# Designing a minibinder for bacterial ribosomal protein uS17

How do you cover a surface where greasy side chains sit right beside charged ones? That is the problem on bacterial small ribosomal subunit protein uS17, whose strands display valines and leucines among arginines and glutamates. A helical minibinder has to bury the former while accommodating the latter.

Target sequence: MSESGSKSQVKSRGTRRTEVGEVISTKMAKTAVVKVVRVQRHPKYEKFVRKAVRFFVHDEEGKARDGDTVLIMETKPLSKKKRWRLVRVLRHEHGEA

Starting binder: GEEEVREALRIALEVAKEYPDYYRAYEEAVERFEEKGLFEKMSSGEIIYVFEMFRMILEELNQ

Here is the predicted structure of the unmutated complex.
Amino acid sequence: MSESGSKSQVKSRGTRRTEVGEVISTKMAKTAVVKVVRVQRHPKYEKFVRKAVRFFVHDEEGKARDGDTVLIMETKPLSKKKRWRLVRVLRHEHGEA
Amino acid sequence: GEEEVREALRIALEVAKEYPDYYRAYEEAVERFEEKGLFEKMSSGEIIYVFEMFRMILEELNQ
């Protein structure tokens, strides 16, 4: 969860984080927990490193279901932990729209 | 399937070159994948893989 960097000066329009992940829980009202795997190049090891992160994602319309693949976008904090919103569901696990 | 993953990765590369903004790039890639029906032809794991690679491409081009 690092946002610091030498190029952060020009960040307000083109720096919003967008991720694709898998919904692992929808038990909370208007909230999906989404697992995102980030792959980063590690210059010291000269290979790619995988990190899994879980986000609390605002789902105003309740579109997400467990197991769905979703697109999420960083947003202003909606609560203490919700800093992401659901943009769209890319694939339902059960194939229903 | 493997052919659909290959096509999705080709599209992802094209989009990454055209759209330096991450949000716009993701939106465009998703729209193109949906227009070609690629989401229905890939597993969830294949979709995740494609977007993992897409993110790496975007980060490479922003360096």

All structures and binding outcomes here come from computation, with nothing measured experimentally. Each variant is made from the running best and compared with it, and replacements are always in the binder.

## Variant 1: E34R and F39L

Binder E34, in helix 2, forms a salt bridge with target R88. Loop residue F39 rests on target L90 and makes a backbone hydrogen bond to target R91.

Predicted binding is about the same, so the starting design stays. R34 puts a positive charge near target R88, and L39 only grazes the target. Binder E27 picks up the salt bridge, which may compensate.

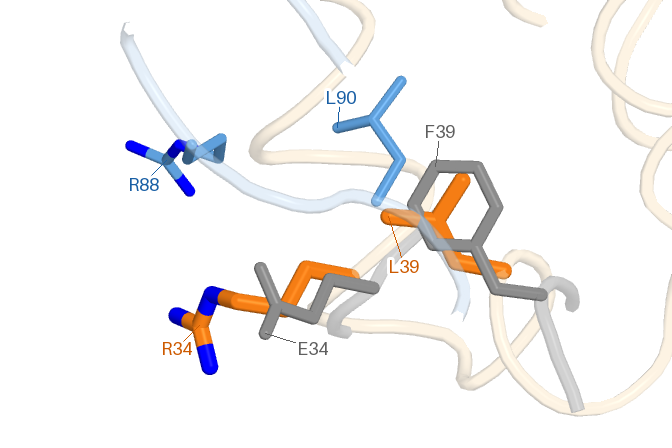
E34R and F39L near target R88 and L90, with old side chains in gray, new ones in orange and target residues in blue. Dashes in these pictures mark polar contacts in a single prediction; the description keeps to bonds found in a majority of the models.

## Variant 2: E27V, F39L and E52I

E27, in helix 2, has no steady target contact, while F39 lies against target L90. E52, in helix 3, sits on target V37 and V39 and pairs with target R50.

This variant is predicted to bind far better and becomes the running best. I52 keeps the valine contacts without the salt bridge, V27 makes no steady contact, and L39 makes very little. Covering valines with a hydrocarbon instead of a carboxylate is a plausible explanation, but E52I is never tested alone.

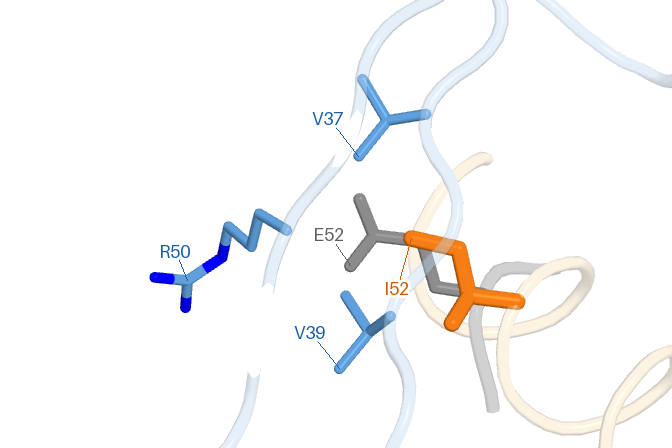
E52I with target V37, V39 and R50.

## Variant 3: Y22E and K41R

Y22, in helix 2, only brushes target R16 and T18. Loop residue K41 has no regular partner on the target.

Predicted binding is stronger, and both replacements carry forward. E22 packs against target T18 and hydrogen bonds to its backbone, while R41 stays unengaged. An acid probably suits this arginine-rich stretch of the target, though the two replacements' contributions cannot be separated.

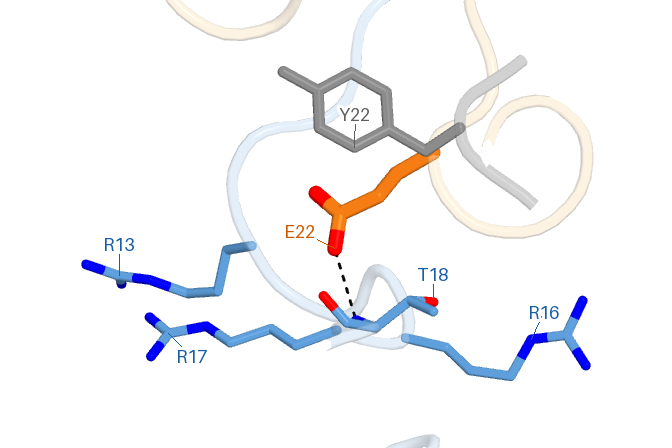
Y22E with target R13, R16, R17 and T18.

## Variant 4: E40A

Loop residue E40 makes only glancing contact with target R91.

Predicted binding is essentially unchanged, and E40 stays. A40 gains a backbone hydrogen bond to target R91, which apparently adds little.

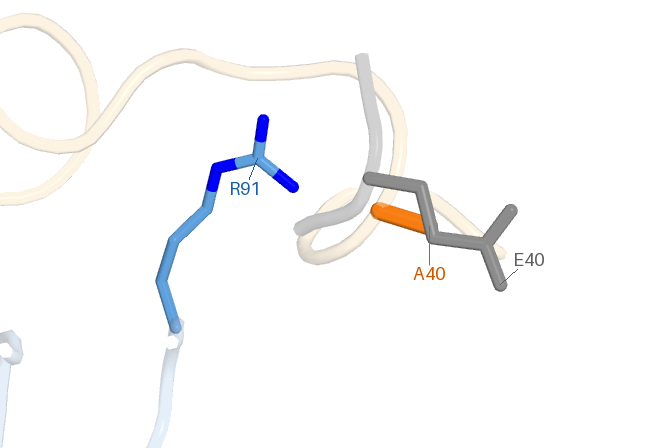
E40A beside target R91.

## Variant 5: A29L and M56L

A29, in helix 2, has no steady target contact. M56, in helix 3, covers target V39 and F48.

The variant is predicted to bind about as well and is not kept. L29 remains off the interface, and L56 just reaches target V39. Binder F51 gains contact with target L90, while binder S44 loses its hydrogen bond to target T69, so gains and losses may cancel.

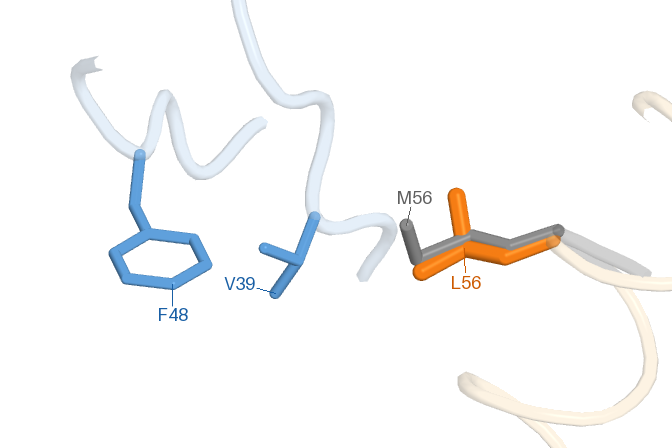
M56L with target V39 and F48.

## Variant 6: Y26H and S43V

Y26, in helix 2, spreads across target T18, E19, V20 and L71. Loop residue S43 skims target R91.

Predicted binding holds level, and the running best stands. H26 retains target T18 and L71, and V43 remains peripheral. Binder E22 and E40 gain contacts while binder I48 and R55 lose some. Histidine's ring may preserve enough of tyrosine's packing.

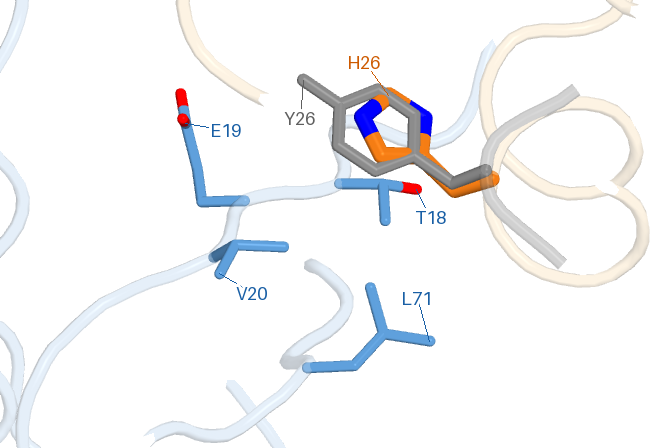
Y26H with target T18, E19, V20 and L71.

## Variant 7: R55K

R55, in helix 3, hydrogen bonds to the backbone of target T18 and forms a salt bridge with target E19.

With lysine, the design is predicted to bind better and becomes the running best. K55 makes the same interactions, so the contacts do not explain the gain. Perhaps its smaller charged group fits more easily among the target's arginines.

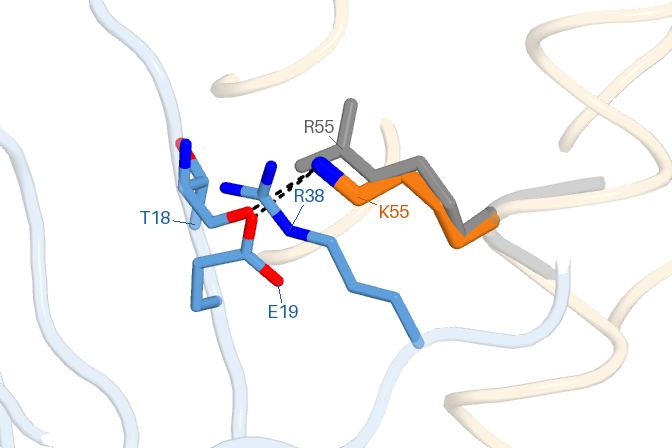
R55K with target T18, E19 and R38.

## Variant 8: Y26V

Binder Y26 spans target T18, E19, V20 and L71.

Predicted binding is weaker, so tyrosine stays. V26 reaches only target L71. Binder E22 and Y23 make new contacts with target T18, but binder I52 loses target V37 and binder M56 loses target V39. Unlike histidine, valine is probably too short to stand in for the ring.

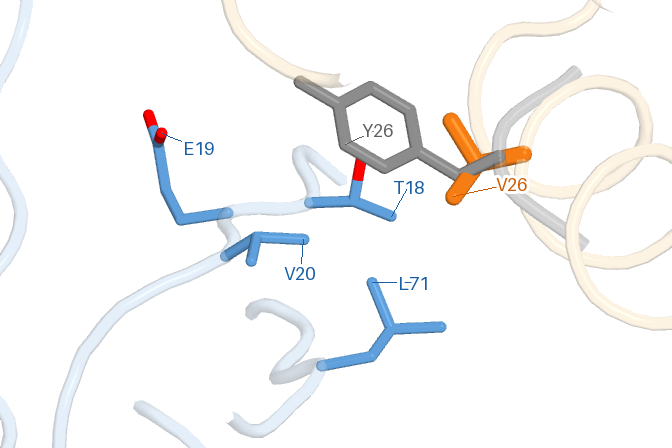
Y26V with target T18, E19, V20 and L71.

## Variant 9: M42L

Loop residue M42 hydrogen bonds through its backbone to target R91.

There is no real change in predicted binding, and M42 is retained. L42 makes the same bond, as you might expect of a backbone interaction.

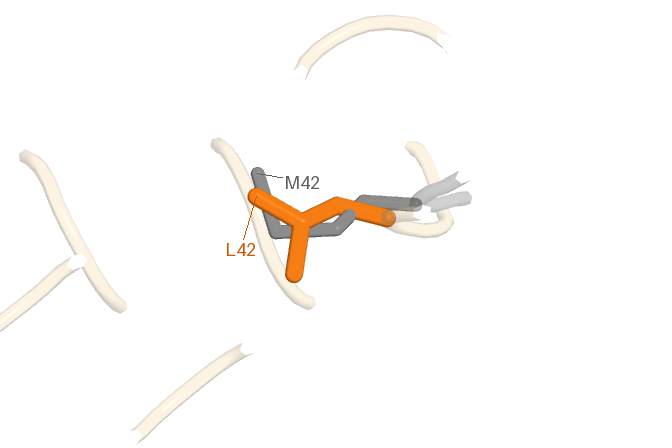
M42L, with no target residue near enough to draw.

## Variant 10: E40K

Binder E40 sits at the fringe of the site, lightly touching target R91.

Reversing its charge leaves predicted binding about the same, and the variant is set aside. K40 is equally marginal, which suggests that charge matters little here.

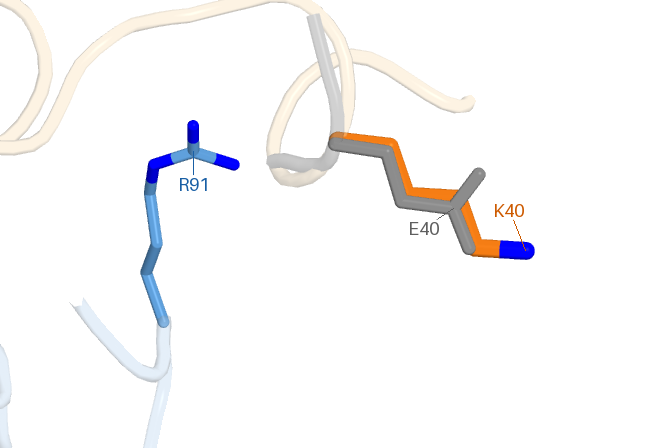
E40K beside target R91.

## Variant 11: E22K

Binder E22 lies against target T18 and hydrogen bonds to its backbone.

This reversal is predicted to bind far worse and is dropped. K22 keeps both kinds of contact, and binder F51 gains target L90, but binder K55 loses its hydrogen bond to target T18. The likely cost is placing a positive charge near target R16 and R17.

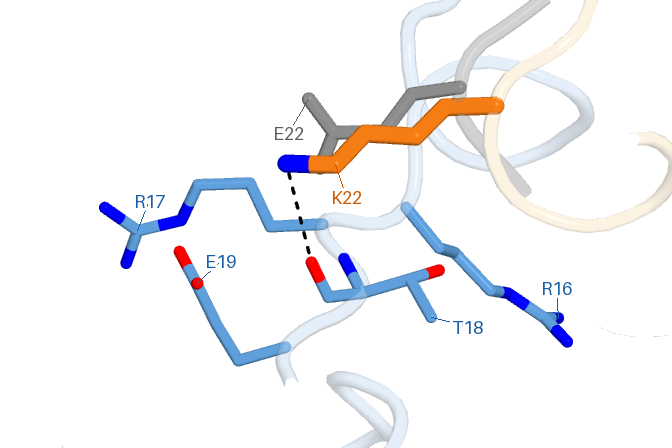
E22K with target R16, R17, T18 and E19.

## Variant 12: V30I, S44P and F51Y

V30, in helix 2, contacts target R88 and L90. In helix 3, S44 hydrogen bonds to target T69 and E93, and F51 rests on target V20.

Predicted binding is far weaker, and nothing carries forward. I30 adds target L71 and Y51 hydrogen bonds to target E19, but P44 loses serine's hydrogen bonds. Binder Y26 also loses target E19 and V20, and binder I52 loses target V37. The missing serine hydroxyl, the added bulk or both could be responsible.

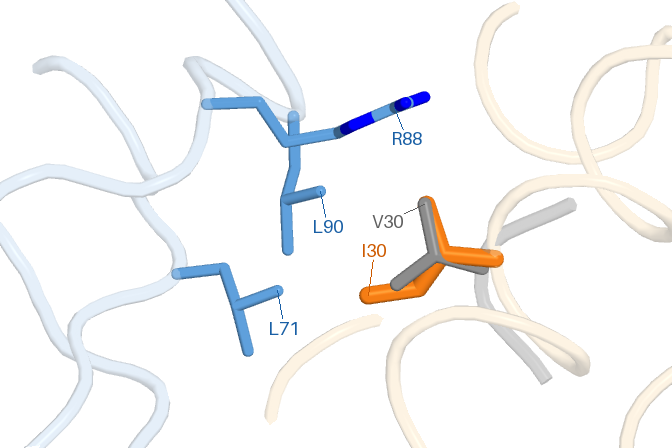
V30I with target L71, R88 and L90.

## Variant 13: E34Y

Binder E34 forms a salt bridge with target R88.

The tyrosine variant is predicted to bind about equally well, so E34 stays. Y34 has no steady target contact, suggesting that the bridge is dispensable.

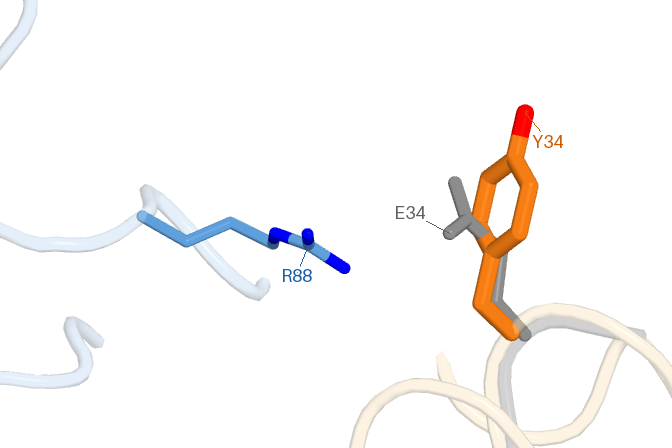
E34Y near target R88.

## Variant 14: E34R

Arginine again replaces binder E34, the partner of target R88, this time as the only replacement.

Predicted binding hardly moves, and the running best remains. R34 brings like charges together, but binder E31 now pairs with target R88, possibly offsetting the repulsion.

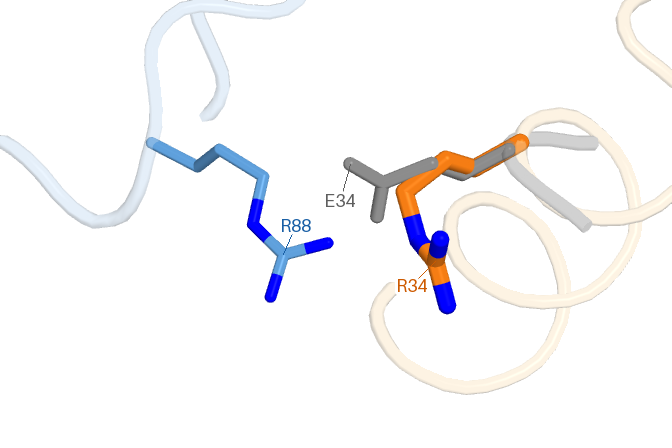
E34R near target R88.

## Variant 15: Y26E and E40L

Binder Y26 covers target T18, E19, V20 and L71, while binder E40 grazes target R91.

The pair is predicted to bind worse and is discarded. E26 trades the ring's packing for a hydrogen bond to target T18, and L40 makes a backbone hydrogen bond to target R91. As with Y26V, binder I52 and M56 lose valine contacts. Since position 40 tolerates other replacements, the lost ring is the likelier cause.

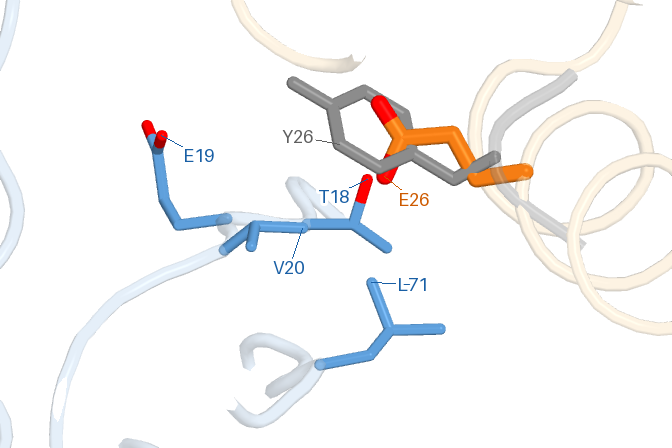
Y26E with target T18, E19, V20 and L71.

## Variant 16: S43Y, S44M and M56I

Binder S43 brushes target R91, binder S44 bonds to target T69 and E93, and binder M56 lies over target V39 and F48.

Predicted binding is far weaker, leaving the running best in place. The variant cannot be positioned reliably on the target, so its contacts are unknown. Large residues in place of adjacent serines might crowd the start of helix 3, but no single replacement can be blamed.

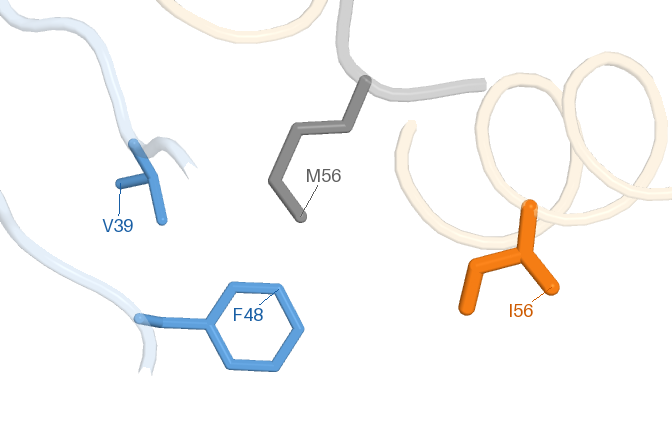
M56I with target V39 and F48, shown with the variant laid onto the earlier design's pose.

## Variant 17: E22D, F51W and I52L

Binder E22 engages target T18, binder F51 meets target V20, and binder I52 covers target V37 and V39.

Although each replacement keeps its chemical class, the variant is predicted to bind far worse and is dropped. D22 and L52 lose steady target contact. W51 touches target V20 and L71, while binder Y26 loses both, along with target E19. Tryptophan may displace the tyrosine, and aspartate's shorter reach or leucine's different branching could also contribute.

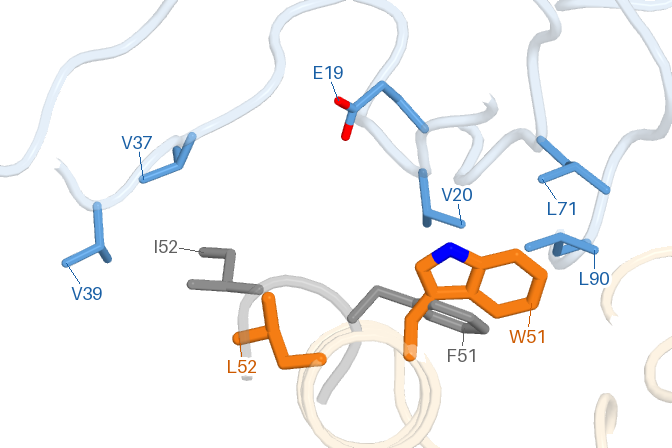
F51W and I52L with target E19, V20, V37, V39, L71 and L90.

## Variant 18: E34F

Phenylalanine replaces binder E34, which pairs with target R88.

Predicted binding is similar, and the replacement is not adopted. F34 scarcely reaches target R88, and binder E31 again supplies the salt bridge, consistent with a tolerant position.

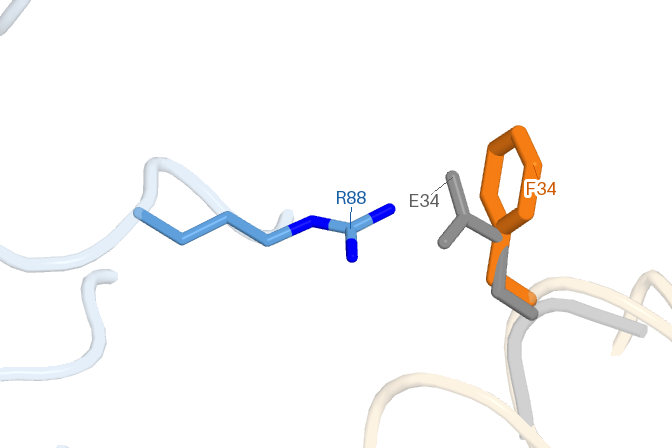
E34F near target R88.

## Variant 19: K55E

Binder K55 pairs with target E19 and hydrogen bonds to the backbone of target T18.

Predicted binding weakens, so lysine stays. E55 loses both interactions and sits near the like-charged target E19. Its new salt bridge with target R38 apparently does not make up the difference.

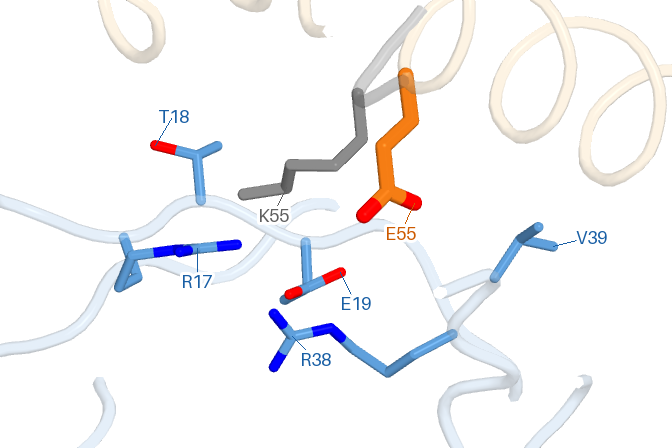
K55E with target R17, T18, E19, R38 and V39.

## The final design

The overall best is variant 7, which carries Y22E, E27V, F39L, K41R, E52I and R55K. It is predicted to bind far better than the starting design, with a confidently modelled interface.

Final sequence: GEEEVREALRIALEVAKEYPDEYRAYVEAVERFEEKGLLERMSSGEIIYVFIMFKMILEELNQ

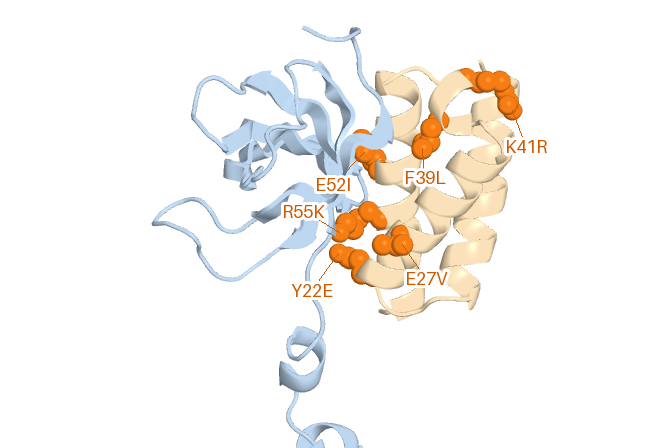
The final complex, with the target in pale blue, the binder in pale orange and side chains that differ from the start as orange spheres.

## What this target wants from a binder

The predictions favor closely fitted nonpolar side chains over the target's strands. Binder position 26 does best with a ring, tyrosine or histidine, reaching target T18 and L71. The best design also places F51 on target V20, I52 on target V37 and V39, and M56 on target V39 and F48. Binder Y23, V30 and I47 extend this packing, though none of these six is tested alone.

Around that core, the predictions favor glutamate at binder position 22, beside the target's arginine-rich loop, and lysine over arginine at 55, opposite target E19. Serine at binder position 44 bonds to target T69 and E93 and seems worth keeping, although it is only replaced in combination. Binder positions 34, 40 and 42 tolerate every replacement tried.

The predictions argue against a positive charge at binder position 22, a negative charge at 55 and loss of the ring at 26. They also suggest caution with extra bulk at 51, since both variants that enlarge it, alongside other replacements, lose some of binder Y26's packing and are predicted to bind far worse.